Researcher: The binder covers a strand near the C-terminal end of a histidine phosphatase family protein from a Caldilineaceae bacterium, along with the hydrophobic and acidic residues beside it.

The target sequence is: MTAPKEPLRMEINRIKRLTVVRHGRATEAGNAEDDQARTLVKKGAKDLRRLTRVLQRLDPPVDLLVTSPAVRAVQSAEVLADCIGYEGRLLVEDEIYGATPATLLHVVSNLPESAEHVMLVGHNPGMEGLISGLCAGSSLRLNMHLSTGGLAHMELEIYWWQQVRWGCGELQMFVNPKRMPKG

The starting binder is: SKRREELEEAIEELEELREKVEKGEVKSEDYVVDISGPFPIIAGIVSDDEEEFKQILLLMIDNKIRRLKRLLS

Structure prediction before any mutation:
């Protein structure tokens, strides 16, 4: 009896999808107390709208949008929601603001299990570390730059979000919108 | 088996691609990355420079090879 294709399909079918976006370009901080109040600038919104073509190719589409409470991140999430026709509410997660990669991993582990493709809007350096940890096994392994408005899309080889761990991810897309062809 | 042969061929193709990438024979301006085989991959890399492009592409290839080898075990 040859090995059935079912083991291969089971491993392939144990996929959650995570799209990480660094908020778009924002105003300068006046002081440290005002950092969360910094707003998305017009150029930042324009950069995010360039991601529409990329996001519309993703299958399944984003079904849960999670954002840092920082105004620039919420505004970035609102632009992205509009671009992709996302009709759900934005889930604001306080722990994303200023998060270490380990804190972000914890946030991912607690995502609603009904979600199949989550978009997470947040900040560097935590977002870069999360990508590196998920896709390369260590938050410090990759020397790559996630620009403002930048996007990374990955498949996580897990059935439940609570199973998320370093090294479970396969990077599928990494996009600097400022370098995208016009269109 | 037929599945095993398909996995082994995909790995060989990825290893050949990996070698070309290391030699600088794949450039960002010449290629929208779509690493093909029996396991299709959506790969879009739009990066700041060629060295970043190379590092990201090698990571994607290595991740895919790792996953395929796990399926062989």
């Amino acid at each position: 009896m040859t090995a059935p294709k079912e083991p291969l399909r089971m491993e392939i079918n144990r996929i959650k999808r995570l799209t990480v976006v660094r908020h778009g370009r924002a105003t300068e901080a006046g002081n440290a107390e005002d950092d969360q109040a910094r707003t998305l600038v017009k150029k930042g919104a324009k950069d995010l709208r360039r991601l529409t073509r990329v996001l519309q190719r993703l299958d399944p589409p984003v079904d849960l949008l999670v954002t840092s409470p920082a105004v620039r991140a919420v505004q970035s999430a609102e632009v992205l929601a509009d671009c992709i026709g996302y009709e759900g509410r934005l889930l604001v997660e306080d722990e994303i603001y200023g998060a270490t990669p380990a804190t972000l991993l914890h946030v991912v582990s607690n995502l609603p299990e009904s979600a199949e493709h989550v978009m997470l809007v947040g900040h560097n350096p935590g977002m870069e570390g999360l990508i590196s940890g998920l896709c390369a096994g260590s938050s410090l392994r990759l020397n790559m730059h996630l620009s403002t408005g930048g996007l990374a899309h990955m498949e996580l080889e897990i059935y439940w979000w609570q199973q998320v761990r370093w090294g479970c991810g396969e990077l599928q897309m990494f996009v600097n919108p400022k370098r995208m062809p016009k269109g | 088996s037929k599945r095993r042969e398909e996995l082994e061929e995909a790995i060989e193709e990825l290893e050949e691609l990996r070698e070309k990438v290391e030699k600088g024979e794949v450039k960002s301006e010449d290629y929208v990355v779509d690493i093909s085989g029996p396991f299709p991959i959506i790969a879009g890399i739009v990066s700041d420079d060629e060295e970043e492009f190379k590092q990201i592409l090698l990571l994607m290839i290595d991740n895919k090879i790792r996953r395929l080898k796990r399926l062989l075990s």

How does it sit there?

Modeller: Its second strand pairs with the target's backbone at Q172, F174 and N176. Its second helix runs from target M144, past L142 and C135, to E155, E157 and E170. All structures and binding outcomes here are computer predictions, not measurements.

Researcher: Each variant is compared with the parent, the best binder so far, and mutations always name binder residues. What do M60->K and K64->P do? M60 lies against target L171, Q172 and M173, and K64 forms a salt bridge with target E170.

Modeller: The pair is predicted to be damaging, so the parent stays. K60 only hydrogen bonds to the backbone of target Q172, P64 loses E170, and the binder shifts. A charge in a hydrophobic site and a proline in a helix could each be responsible.

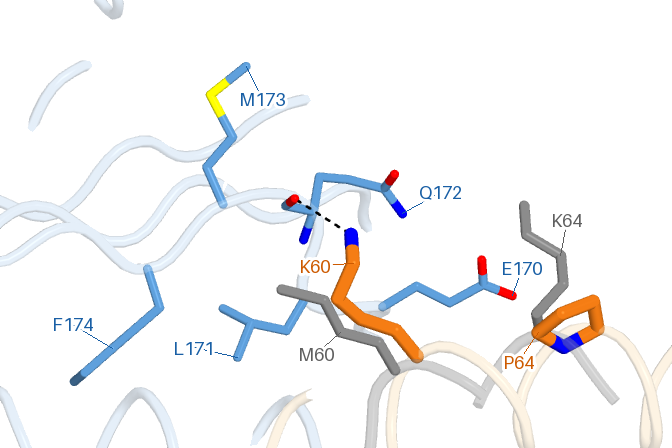
M60->K and K64->P beside target E170 to F174, with old side chains gray, new ones orange and target residues blue. These views use one predicted model apiece and draw its polar contacts as dashes; the discussion ignores those that don't recur across predictions.

Researcher: And R3->D with M60->I? R3 rests on target L8, and M60 spans target L171 to M173.

Modeller: This is a poorer predicted binder and is dropped. D3 loses its contact, I60 reaches only target L171, and the binder moves. Branched isoleucine may lack methionine's reach, though D3 could contribute.

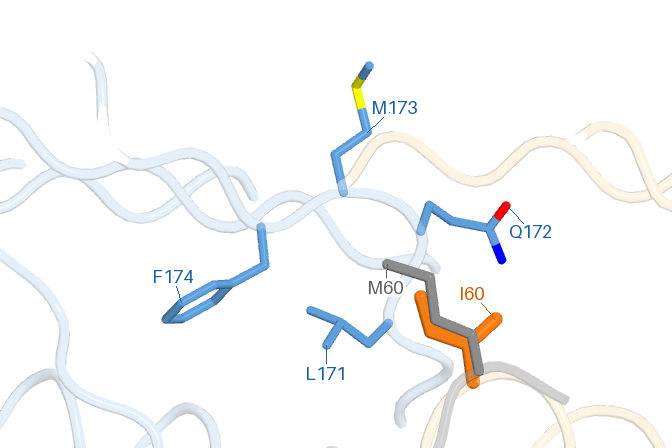
M60->I beside target L171, Q172, M173 and F174.

Researcher: What about G44->I and K64->R? G44 makes backbone hydrogen bonds with target Q172 and F174, while K64 pairs with target E170.

Modeller: Together they are expected to enhance affinity, and this variant becomes the parent. I44 keeps the backbone bonds and adds contact with target R57 and M173, while R64 retains the salt bridge. Isoleucine suits a strand and probably fills space that glycine leaves empty, but either mutation could matter.

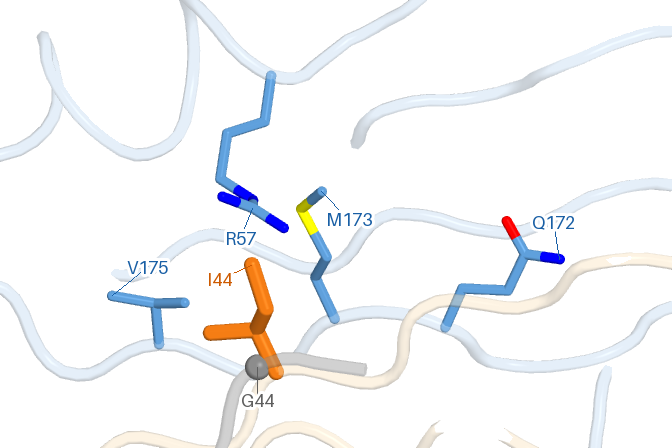
G44->I among target R57, Q172, M173 and V175.

Researcher: Next are F39->V and R70->P. F39 has no lasting target contact in this parent, and R70 forms a salt bridge with target E157.

Modeller: They are predicted to be tolerated, without gain, so the parent stands. Neither new residue engages the target. Binder R66 takes up E157, which may compensate, and a proline so near the helix end probably disturbs little.

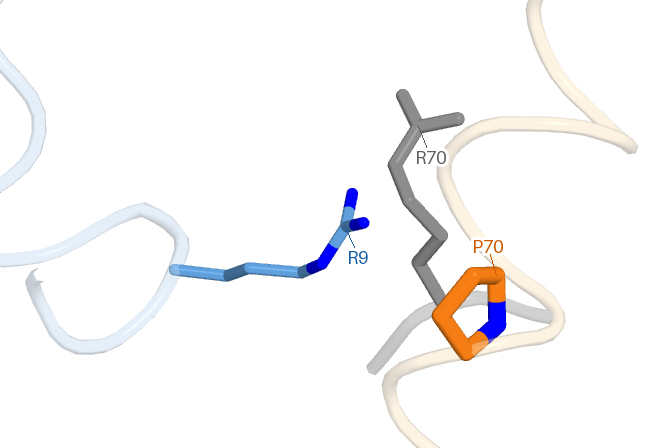
R70->P near target R9, with the old binder overlaid on the new pose.

Researcher: How about R3->K and L59->V? R3 grazes target L8, and L59 nestles against target C135, A136 and L142.

Modeller: Predicted binding is about the same, and neither is kept. K3 makes no persistent contact, and V59 holds only target L142. A smaller hydrophobic residue seems sufficient here.

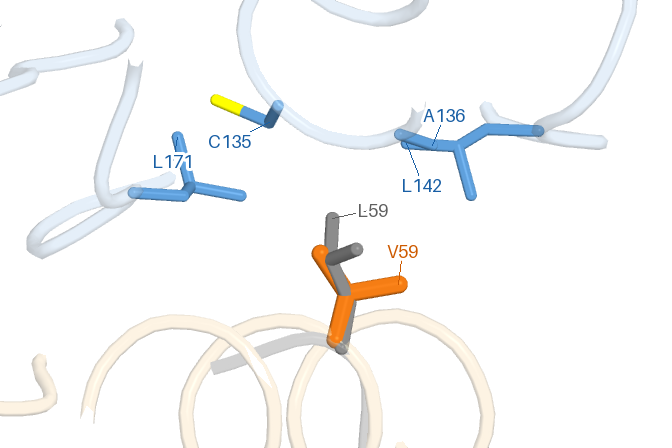
L59->V facing target C135, A136, L142 and L171.

Researcher: Consider D48->H, R64->E and R67->V. D48 lies against target R179, R64 pairs with target E170, and R67 bridges target E155, E157 and E170.

Modeller: That combination is predicted to destabilize the complex severely and is discarded. The binder has no reliable placement, so new contacts cannot be described. Removing both arginines and facing the acidic patch with a glutamate plausibly turns attraction into repulsion, though H48 may share the blame.

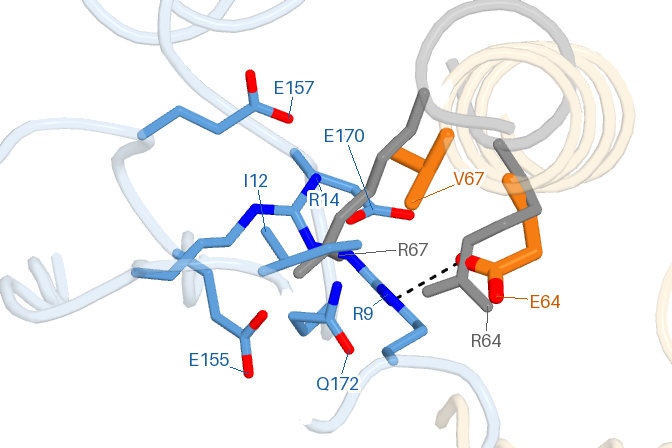
R67->V and R64->E near target E155, E157, E170 and Q172.

Researcher: What does I56->L do alone? I56 contacts target F174.

Modeller: It is predicted to be advantageous and enters the parent. L56 still meets F174, and binder E52 now reaches that ring too. Leucine generally suits a helix better than isoleucine, which may help, but the contacts explain little.

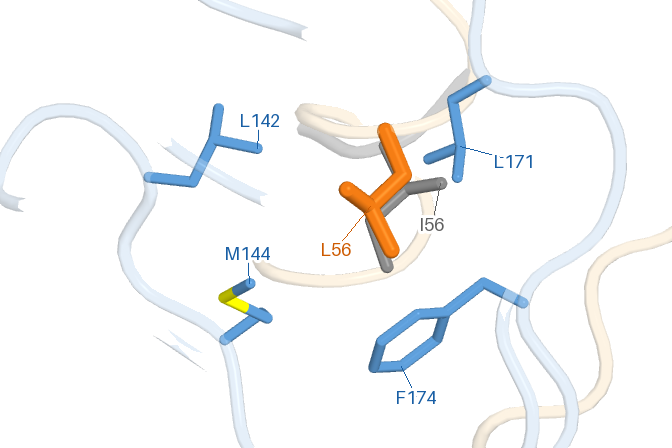
I56->L among target L142, M144, L171 and F174.

Researcher: Now take I42->T, S47->A and Q55->M. I42 leans on target R57, and S47 has no regular partner. Q55 touches target L142 and N143, hydrogen bonding to the latter's backbone.

Modeller: This is a better predicted binder, so all three carry forward. M55 settles against target M144, T42 brushes target R57 and Q172, and A47 just reaches target R179. Elsewhere, binder Y31 meets target P181 and binder D48 hydrogen bonds to target N176. Hydrophobic contact between the methionines may help, but no mutation is isolated.

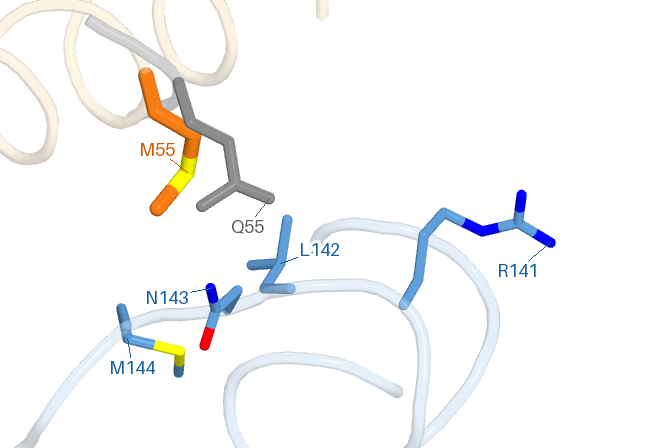
Q55->M beside target R141, L142, N143 and M144.

Researcher: And E52->M? E52 touches target M144 and hydrogen bonds to the backbone of target H145.

Modeller: The mutation is predicted to be harmless but no improvement, so E52 remains. M52 lies against both residues, perhaps trading the hydrogen bond for packing of similar value.

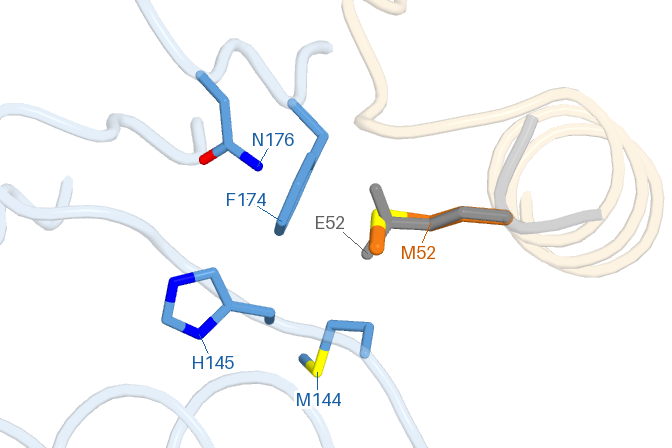
E52->M near target M144, H145, F174 and N176.

Researcher: What about I45->V with L56->I? I45 skims target F174, and L56 sits against it.

Modeller: Expected affinity hardly changes, and the parent stays. Both new residues meet F174 much as before, while binder L59 loses target L171. Leucine's earlier advantage at 56 may depend on its surroundings, or V45 may offset its loss.

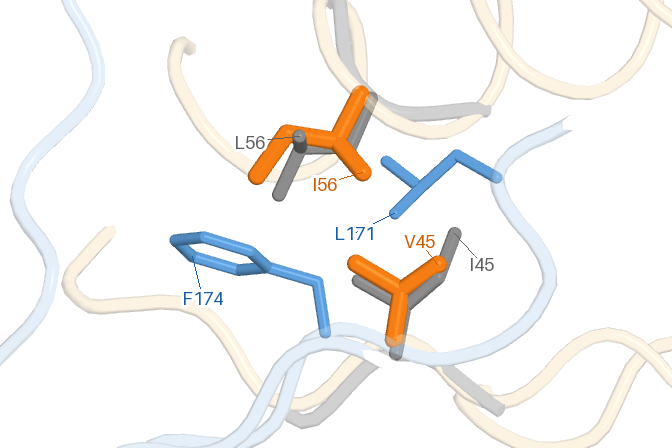
L56->I and I45->V beside target L171 and F174.

Researcher: Next come R64->Y, R70->N and L71->N. R64 and R70 form salt bridges with target E170 and E157 respectively, and L71 touches target M10.

Modeller: These are expected to reduce affinity and are not kept. Y64 only grazes E170, neither asparagine holds the target, and binder L59 loses target C135 and L171. Since an earlier variant tolerates losing R70, the missing charge at 64 is a likelier cause, though N71 may also count.

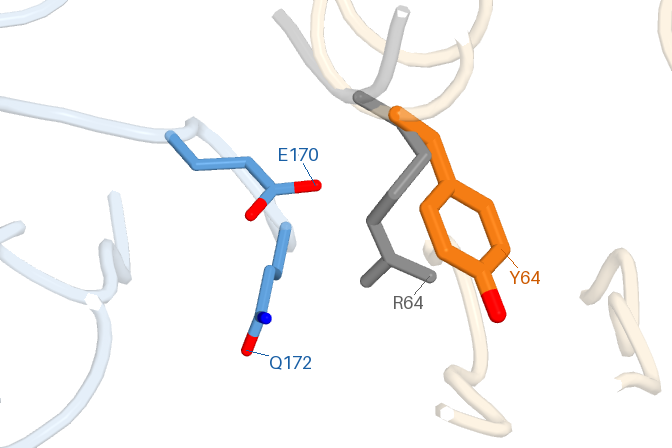
R64->Y beside target E170 and Q172.

Researcher: Does E12->K matter? E12 is in the binder's first helix, without a consistent target contact.

Modeller: The prediction is neutral, leaving the parent unchanged. K12 also stays clear of the target, which probably explains why reversing the charge does so little.

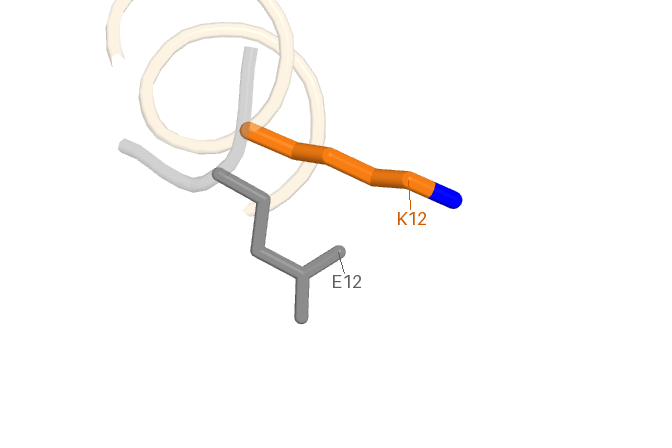
E12->K, with no target residue close enough to draw.

Researcher: How do A43->V and L59->V fare? A43 lightly touches target Q172, and L59 contacts target C135, A136, L142 and L171.

Modeller: The pair is predicted to stabilize the complex and gives the new parent. V43 and nearby binder I41 both rest on Q172, while V59 keeps C135 and L142. L59->V brings no predicted gain in an earlier variant, which points toward strand-favoring V43, although the two may cooperate.

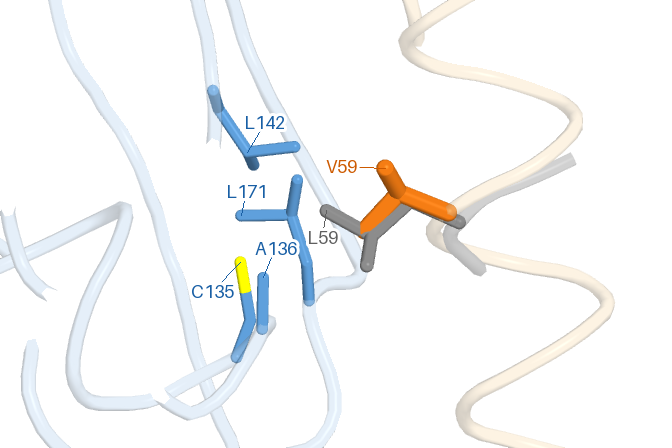
L59->V beside target C135, A136, L142 and L171.

Researcher: And R67->K? R67 forms salt bridges with target E155, E157 and E170.

Modeller: Lysine is predicted to be tolerated, with no advantage, so R67 stays. K67 loses E157 but keeps E155 and E170, suggesting that positive charge matters more than arginine's shape.

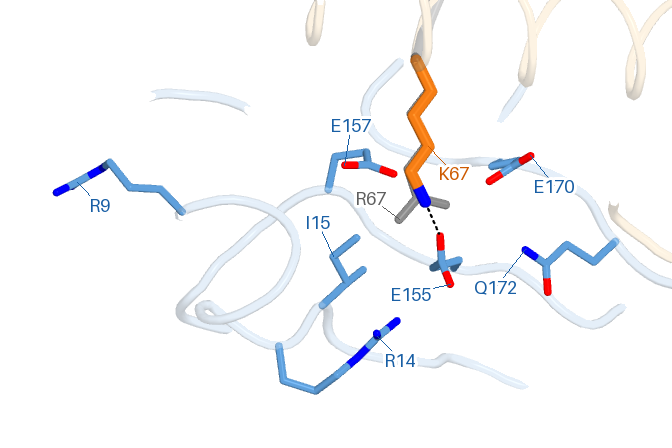
R67->K near target E155, E157, E170 and Q172.

Researcher: What of R3->V and E52->A? R3 touches target L8, and E52 hydrogen bonds to the backbone of target H145.

Modeller: They leave predicted binding about level and are not adopted. Both contacts disappear, while binder D48 gains a salt bridge with target R179. Neither original side chain appears essential.

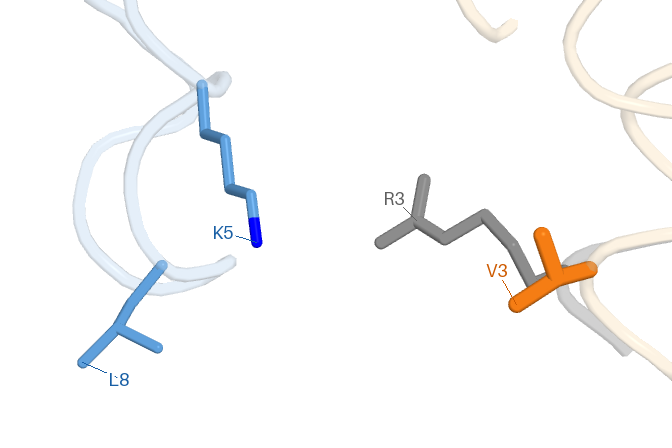
R3->V near target K5 and L8.

Researcher: Take V43->A with R64->K. V43 rests on target Q172, and R64 pairs with target E170.

Modeller: This variant is predicted to be harmful, so the parent holds. K64 preserves the salt bridge, but A43 scarcely reaches Q172, binder I41 loses it, and binder V59 loses target C135. That again suggests V43 matters, without excluding a preference for arginine at 64.

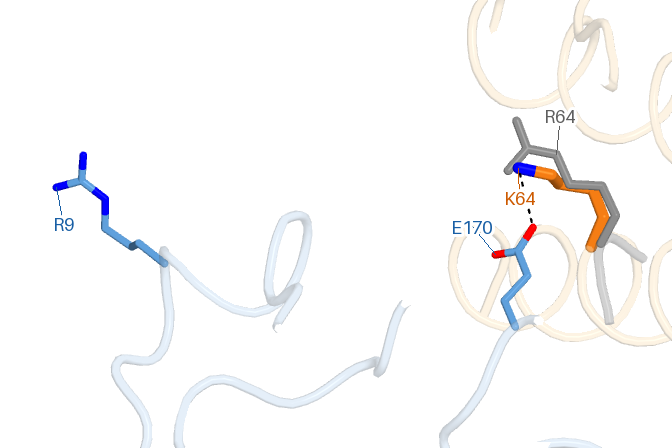
R64->K near target R9 and E170.

Researcher: What about Y31->D and E52->M? Y31 lies on target P181, and E52 bonds to the backbone of target H145.

Modeller: No real change in affinity is expected, and neither is kept. D31 forms a salt bridge with target R53, and M52 contacts target M144 and H145. These look like even exchanges.

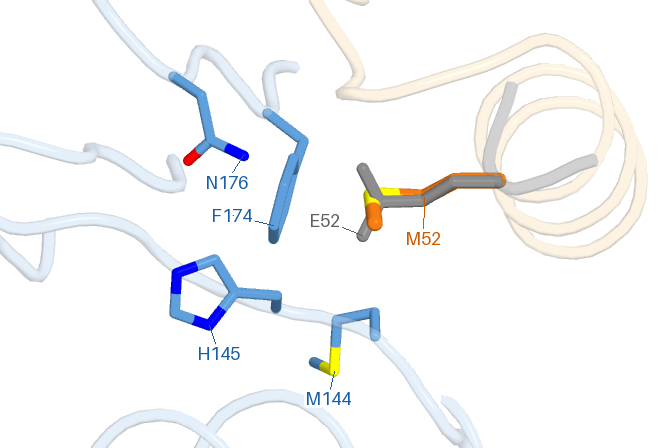
E52->M beside target M144, H145, F174 and N176.

Researcher: Which design is best overall?

Modeller: The parent carrying I42->T, A43->V, G44->I, S47->A, Q55->M, I56->L, L59->V and K64->R. It is a far better predicted binder than the start, with a confidently modelled interface.

Its sequence is: SKRREELEEAIEELEELREKVEKGEVKSEDYVVDISGPFPITVIIVADDEEEFKMLLLVMIDNRIRRLKRLLS

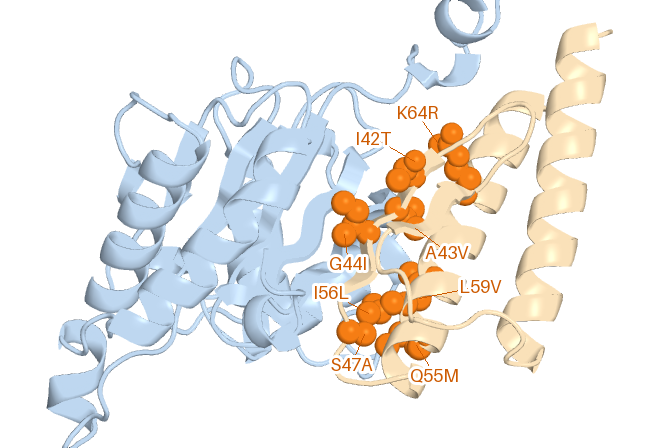
The final complex, with the target pale blue, the binder pale orange and side chains that differ from the start as orange spheres.

Researcher: What does this target want from a binder?

Modeller: The predictions favor a strand whose positions 44 and 46 pair with the backbone of target Q172, F174 and N176. Branched hydrophobic side chains suit it: V43 against target Q172, I44 against target V54, R57 and M173, and V46 against target V175, R179 and M180.

On the helix, they favor hydrophobic residues: M55 at target M144, leucine or perhaps isoleucine at 56 against target F174, valine or leucine at 59 against target C135 and L142, and long, flexible M60 across target L171 to M173. Positive charges at 64 and 67 complement the target's glutamates, with arginine the safer choice at 64. Binder positions 3, 12, 31, 39, 52 and 70 appear more permissive.

The predictions argue against removing or reversing the charges at 64 and 67, putting proline at 64, using lysine or isoleucine at 60, and shrinking V43 to alanine. Each warning comes from combined mutations, so the individual blame remains an inference.